Side-chain substitutions in a minibinder against a UPF0033 domain

The site on this UPF0033 domain-containing protein from Betaproteobacteria posed a mixed chemical problem. An exposed strand edge offered backbone hydrogen bonds, while the helix beside it presented both hydrophobic and charged side chains. A binder had to cover this surface without stranding polar groups away from water. All structures and binding effects described here were computed, not measured, and may be mistaken.

Target sequence: MQKGKAAPHPRPNAVLDIRGVSCPGPIVEAKKLLDAMQPGEVLQLISNCPGAPADVNAWVRTKSLELAAMHESARGEYEFYIRKK

Starting minibinder, 67 residues: SRKVIKMRFENAEIELEMDDEGIEVKIPAKNASRKELERVVDIAIKILKELRKELEARLAARAKANQ

Modelled complex:
Amino acid sequence: MQKGKAAPHPRPNAVLDIRGVSCPGPIVEAKKLLDAMQPGEVLQLISNCPGAPADVNAWVRTKSLELAAMHESARGEYEFYIRKK
Amino acid sequence: SRKVIKMRFENAEIELEMDDEGIEVKIPAKNASRKELERVVDIAIKILKELRKELEARLAARAKANQ
């Protein structure tokens, strides 16, 4: 199993690396950045808060957003690629 | 126990670092337009409010651990 190879994902237009901030901080800050982005653009959100996968999945389903990709880059570290629709 | 938040939007970058001693902010200005810098600084102010709350929580937890 190749640990250094990232899963396929769209090229991000903006990056928010917010590891070390507890939930719901990562989603709160991601929302502010997405509000400033154009439809079709992708945000890379990097978080290590334990609830992030569940929170992000619920969040994108209730908004005009798409979770284009997600993976765990290290133990407890998540990368979400969120497209603004 | 160090926390780093990196944000990049187009050509503007912000790095915020927090540890038990305080918060440091770096905003490299090269390559970024005034408009890009204004956007990321406005967002950084909102993030700093959250970091202050987190620092307060760390101080409270440290005091409790010293019981």

In the starting model, the binder's first strand paired with the target's through backbone hydrogen bonds, from Lys6 to target Asp17 and from Arg8 to target Val15. Binder Met7 rested on target Leu33, and Phe9 on target Ala14 and Met37. From the binder's helix, Arg39 hydrogen-bonded to the backbone of target Ala36. This design was the first incumbent, meaning the best so far, from which each variant was made and against which it was judged. All substitutions were in the binder.

The first variant combined Lys3Trp, Arg39Gln and Glu54Gln. Lys3 had grazed target Val21, Arg39 had bonded to target Ala36, and Glu54, on the helix, had no lasting contact. The variant was expected to bind less tightly than the incumbent. It could not be placed reliably on the target. Glutamine may have been too short to keep the arginine's hydrogen bond, although the other substitutions could also have been responsible.

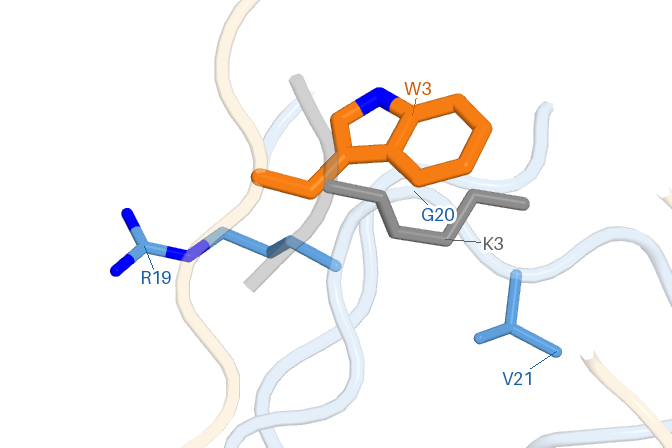
Lys3Trp overlaid on the incumbent's pose near target Arg19, Gly20 and Val21, with the old side chain gray, the new one orange and target residues blue. Only one of the repeated predictions is pictured each time, with dashes for its possible hydrogen bonds; the discussion ignores those that don't recur across predictions.

Lys46Leu changed a helix residue that had no stable partner on the target. Carrying it, the binder was unchanged in predicted binding. The leucine lay against target Lys32, but this added contact apparently brought no net benefit.

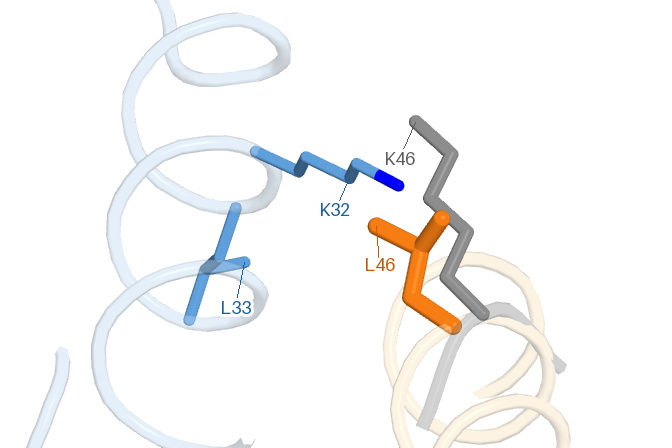
Lys46Leu beside target Lys32 and Leu33, with the earlier binder overlaid on the new pose.

Lys46Arg and Leu51Trp enlarged two helix residues, neither in regular contact with the target. According to the prediction, this variant bound about as well as the incumbent. Its pose was uncertain, so no new contacts could be assigned. Arginine preserved the positive charge, and position 51 seemed to tolerate extra bulk.

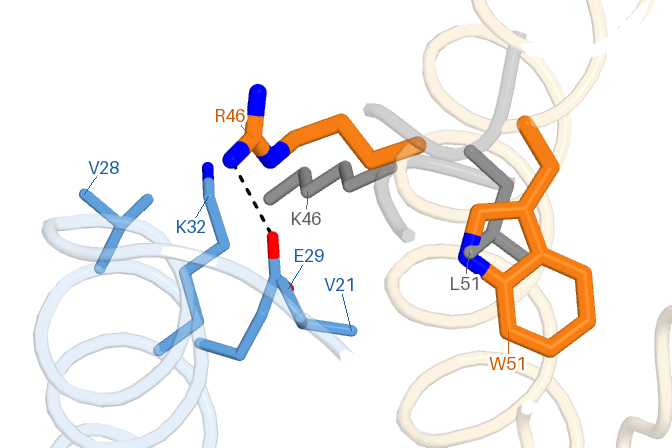
Lys46Arg and Leu51Trp with target Val21, Val28, Glu29 and Lys32.

Lys3Tyr, Val4Trp and Ile5Asn rewrote the beginning of the first strand. The old contacts were all light: Lys3 with target Val21, Val4 with target Asp17, and Ile5 with target Leu16 and Asp17. The computed effect was weaker engagement than the incumbent's. No dependable pose emerged. Asparagine is polar and forms strands poorly, which made it a plausible cause, though its effect was not isolated.

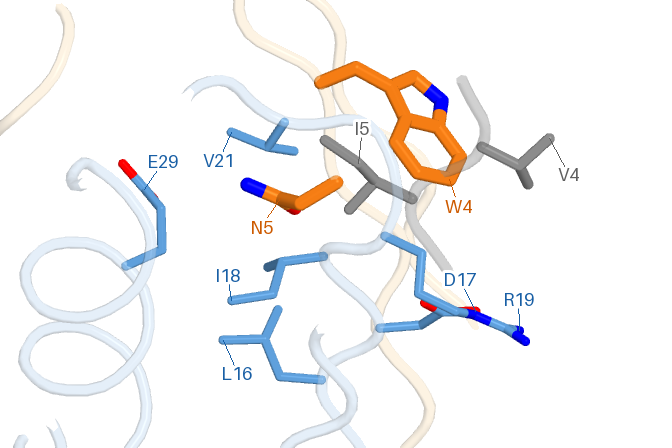
Ile5Asn and Val4Trp near target Leu16, Asp17, Ile18 and Val21.

Lys3Pro, Lys6Arg and Phe9Met fell along the same strand. Lys3 had brushed target Val21, the Lys6 backbone had paired with target Asp17, and Phe9 had covered target Ala14 and Met37. The variant was expected to hold the target less tightly than the incumbent. Its placement was unresolved. Proline lacks a backbone hydrogen-bond donor and methionine lacks a broad, rigid ring, so either strand geometry or packing might have suffered.

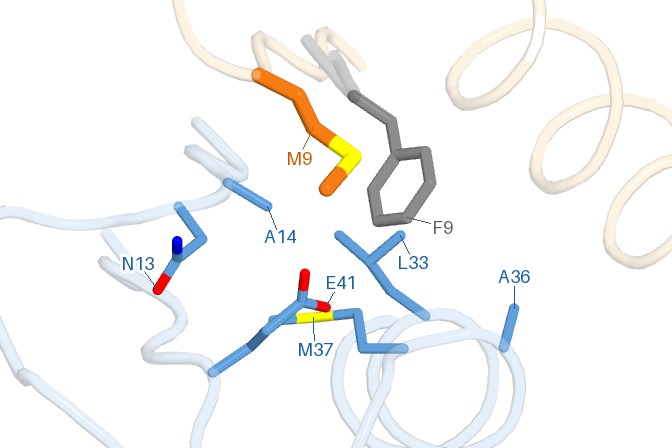
Phe9Met among target Ala14, Leu33, Ala36 and Met37.

Lys46Gln put a neutral amide in place of the unengaged helix lysine. With this substitution, modelled binding stayed level with the incumbent's. The glutamine only skimmed target Lys32. Together with the leucine result, this suggested that removing the positive charge here was not enough to help.

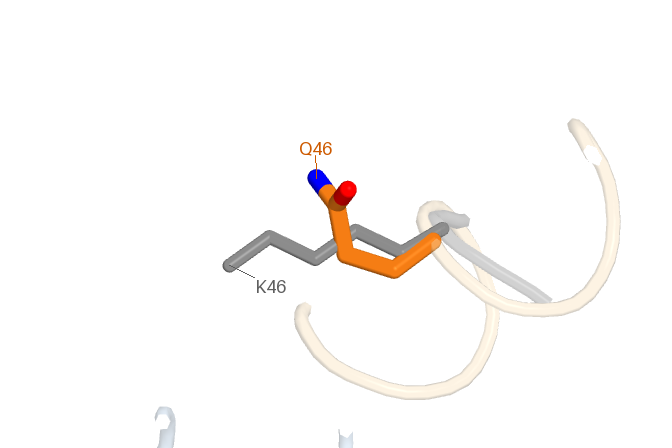
Lys46Gln, with the earlier binder overlaid on the new pose and no target residue near enough to draw.

Lys3Asn shortened the strand residue that lightly touched target Val21. The prediction had this variant binding much like the incumbent. Although its pose was unclear, the result implied that the lysine's glancing contact contributed little.

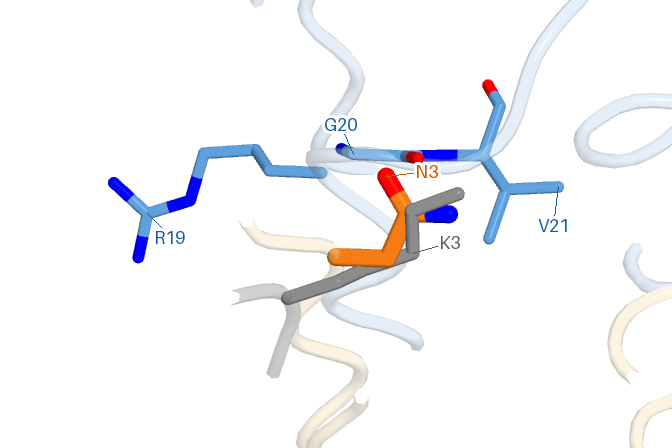
Lys3Asn overlaid on the incumbent's pose near target Arg19, Gly20 and Val21.

Ile5His replaced the strand residue that had faint contact with target Leu16 and Asp17. Its predicted effect was to reduce engagement relative to the incumbent. There was no trustworthy pose, but this time the loss belonged to a single substitution. Isoleucine is hydrophobic, and its branching next to the backbone favors a strand, so a polar ring probably sacrificed packing, strand stability or both.

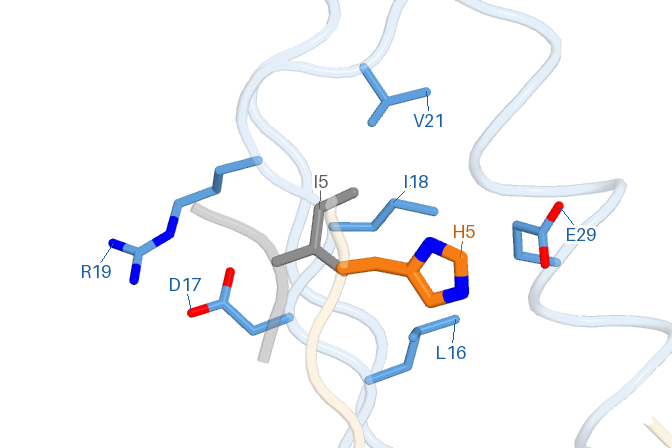
Ile5His near target Leu16, Asp17, Ile18 and Val21.

Lys3Leu and Lys46Trp exchanged two lysines for hydrophobic residues. The first had grazed target Val21, and the second had no consistent partner. The variant was expected to bind as well as the incumbent. Its contacts could not be established, but extra hydrophobic surface at these positions appeared to offer no advantage.

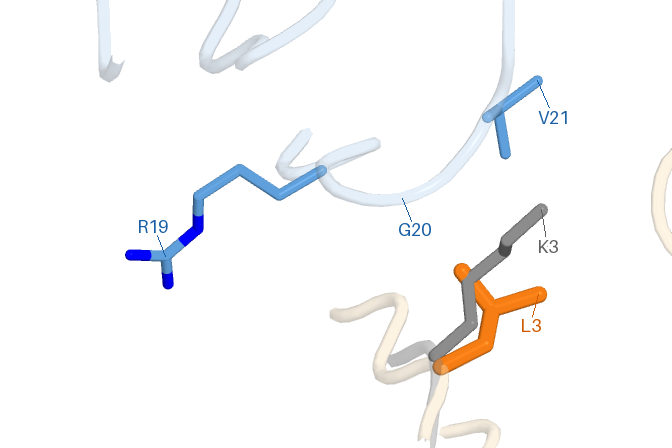
Lys3Leu overlaid on the incumbent's pose beside target Arg19, Gly20 and Val21.

Val4Gln altered a strand residue in marginal contact with target Asp17, while Leu51Ala trimmed a helix residue with no settled contact. Carrying both, the binder was essentially unchanged in computed binding. The pose remained doubtful, but neither original side chain seemed essential.

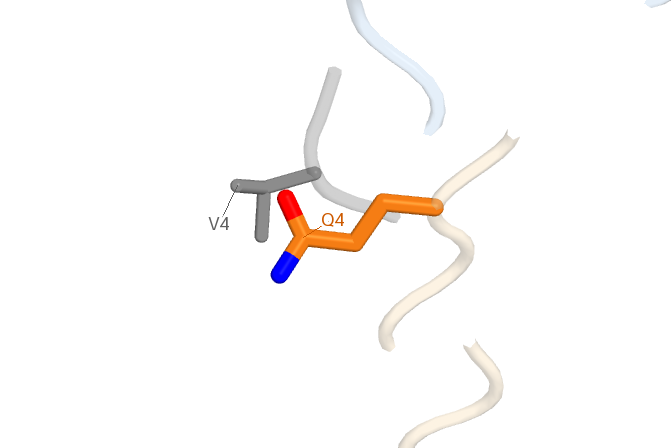
Val4Gln, with no target residue within drawing distance.

Lys3Gln came with the helix substitutions Ile43Phe and Glu50Gln. Lys3 had brushed target Val21, Ile43 had just reached target Leu33, and Glu50 had no persistent contact. According to the prediction, the variant bound no differently from the incumbent. Gln3 now lay against target Gly20, Phe43 against target Leu16 and Leu33, and Gln50 against target Gly25. The added packing may have been offset by the cost of fitting a ring or partly burying amides.

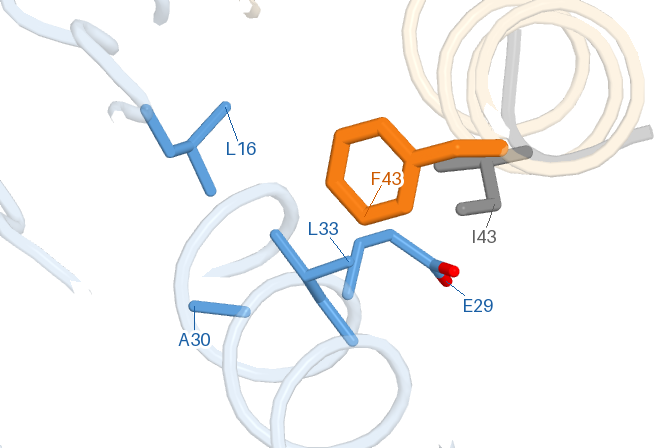
Ile43Phe with target Leu16, Glu29, Ala30 and Leu33.

Ile5Leu, Phe9Ser and Arg39Tyr were tried together. Ile5 had lightly met target Leu16 and Asp17, Phe9 had sat on target Ala14 and Met37, and Arg39 had bonded to target Ala36. The modelled effect was poorer engagement than the incumbent's, and no reliable pose was found. Serine could hardly fill the space of a phenyl ring, and tyrosine was unlikely to reproduce arginine's bonding, but their contributions could not be separated from that of the leucine.

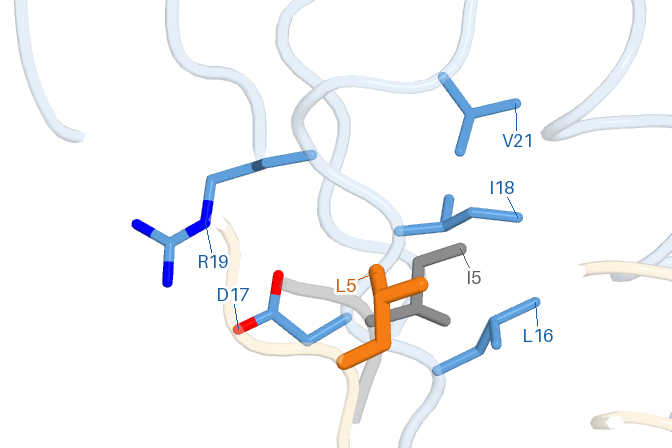
Ile5Leu overlaid on the incumbent's pose near target Leu16, Asp17, Ile18 and Val21.

Arg39Ala, Lys46Leu and Glu54Tyr all lay on the helix. Of the old residues, only Arg39 had a steady partner, the backbone of target Ala36. This variant was expected to bind more weakly than the incumbent. Its position on the target was uncertain. Because Lys46Leu alone had been neutral, suspicion fell on the other substitutions, particularly alanine, whose side chain cannot donate a hydrogen bond.

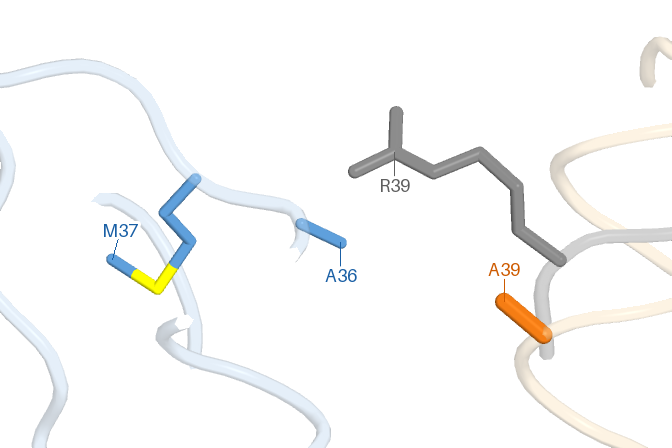
Arg39Ala overlaid on the incumbent's pose beside target Ala36 and Met37.

Arg8Ala was paired with Glu54Tyr. The Arg8 backbone had bonded to target Val15, whereas Glu54 had no regular contact. With these substitutions, the binder was impaired in predicted binding, and its pose was unresolved. Alanine can make the same backbone bond, so the known contacts did not explain the loss. Its weaker preference for strands might have mattered, as might Glu54, which had also been replaced in two earlier weakened variants.

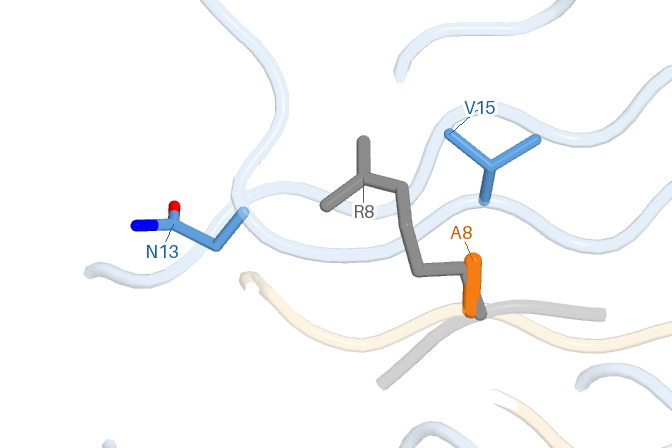
Arg8Ala with target Asn13 and Val15.

Met7Ile on the strand was combined with Glu36Val and Glu50Asp on the helix. Met7 had rested on target Leu33, and neither glutamate had a stable contact. According to the prediction, this variant bound better than the incumbent and took its place, carrying all three substitutions forward. Ile7 reached target Leu16 as well as Leu33, Val36 had no lasting contact, and Asp50 sat near the like charge of target Glu29. A branched, strand-favoring residue on the hydrophobic patch was a plausible explanation, but no variant isolated it.

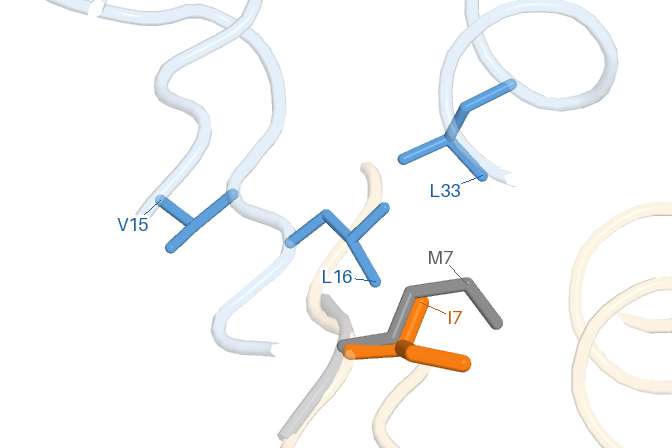
Met7Ile with target Val15, Leu16 and Leu33.

Ile43Val and Lys46Ala shortened side chains on neighboring helix turns. In the new incumbent, Ile43 had pressed against target Glu29, Lys32 and Leu33, and Lys46 against target Lys32. The computed effect on engagement was a large improvement, and the variant became the incumbent with both substitutions retained. Val43 touched only target Leu33, while Ala46 lay against target Lys32 and hydrogen-bonded to it through its own backbone. Smaller side chains probably let the helices settle together, and losing the lysine may have eased repulsion between positive charges. Neither substitution could be credited alone.

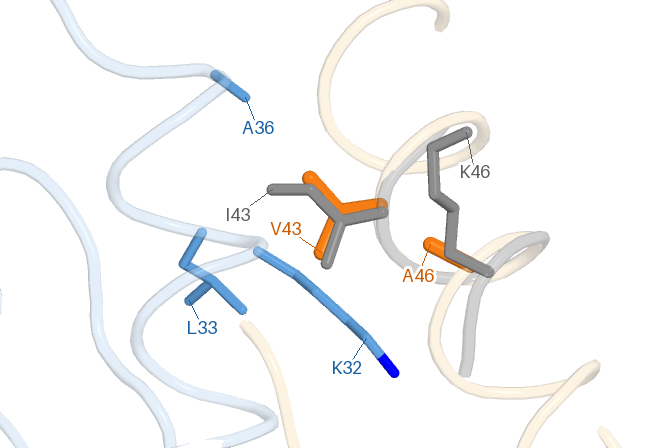
Ile43Val and Lys46Ala near target Lys32, Leu33 and Ala36, with the earlier binder overlaid on the new pose.

Leu37Arg placed a charge at a helix position with no sustained target contact. Carrying it, the binder was improved in predicted binding and became the incumbent. Arg37 found no steady partner either, and the backbone hydrogen bond between binder Ala46 and target Lys32 disappeared, so the contacts did not account for the gain. Arginine may simply have suited a solvent-facing position better than leucine.

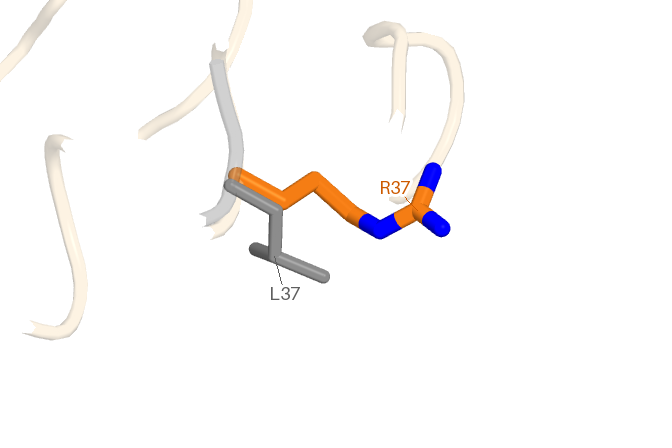
Leu37Arg, with no target residue close enough to show.

That variant was the best overall and was predicted to bind far better than the starting design. It carried Met7Ile, Glu36Val, Leu37Arg, Ile43Val, Lys46Ala and Glu50Asp, and its interface was modelled with confidence.

Final sequence: SRKVIKIRFENAEIELEMDDEGIEVKIPAKNASRKVRERVVDVAIAILKDLRKELEARLAARAKANQ

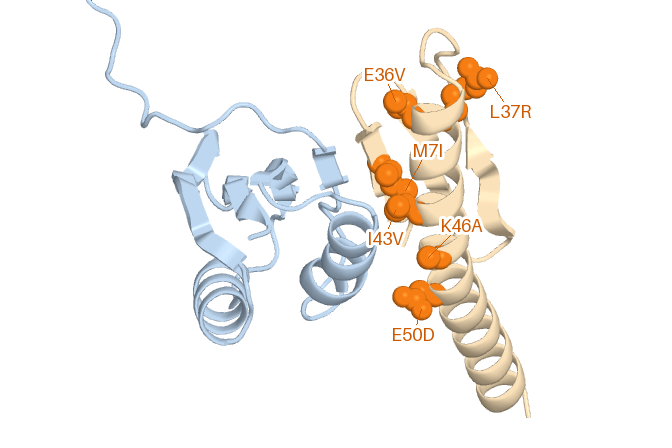
The whole final complex, with the target pale blue, the binder pale orange and side chains that differ from the start as orange spheres.

The predictions favored a binder that paired with the target's strand edge and laid hydrophobic side chains beside it. The backbones of binder Lys6, Arg8 and Glu10 bonded to target Asp17, Val15 and Asn13, respectively. Branched hydrophobic residues suited binder positions 5 and 7, with Ile5 against target Ile18 and Val21 and Ile7 against target Leu33. The aromatic ring of Phe9 covered target Ala14, Leu33 and Met37.

On the binder's helix, the favored arrangement had small residues at 43 and 46, facing target Leu33 and Lys32, with charged residues on either side. Arg39 bonded to the backbone of target Ala36 and formed a salt bridge with target Glu41. Asp50 formed a salt bridge with target Lys32 despite lying near target Glu29, against which binder Ile47 also rested. Arginine was preferred to leucine at binder position 37, while position 3 tolerated several replacements.

The clearest thing to avoid was histidine at binder position 5. Every variant that replaced Ile5, Arg8, Phe9, Arg39 or Glu54 was predicted to bind worse, although the last four were changed only in combination with other substitutions. Variants with added bulk at 43 or 46 brought no predicted gain, and the large improvement came when both were made smaller.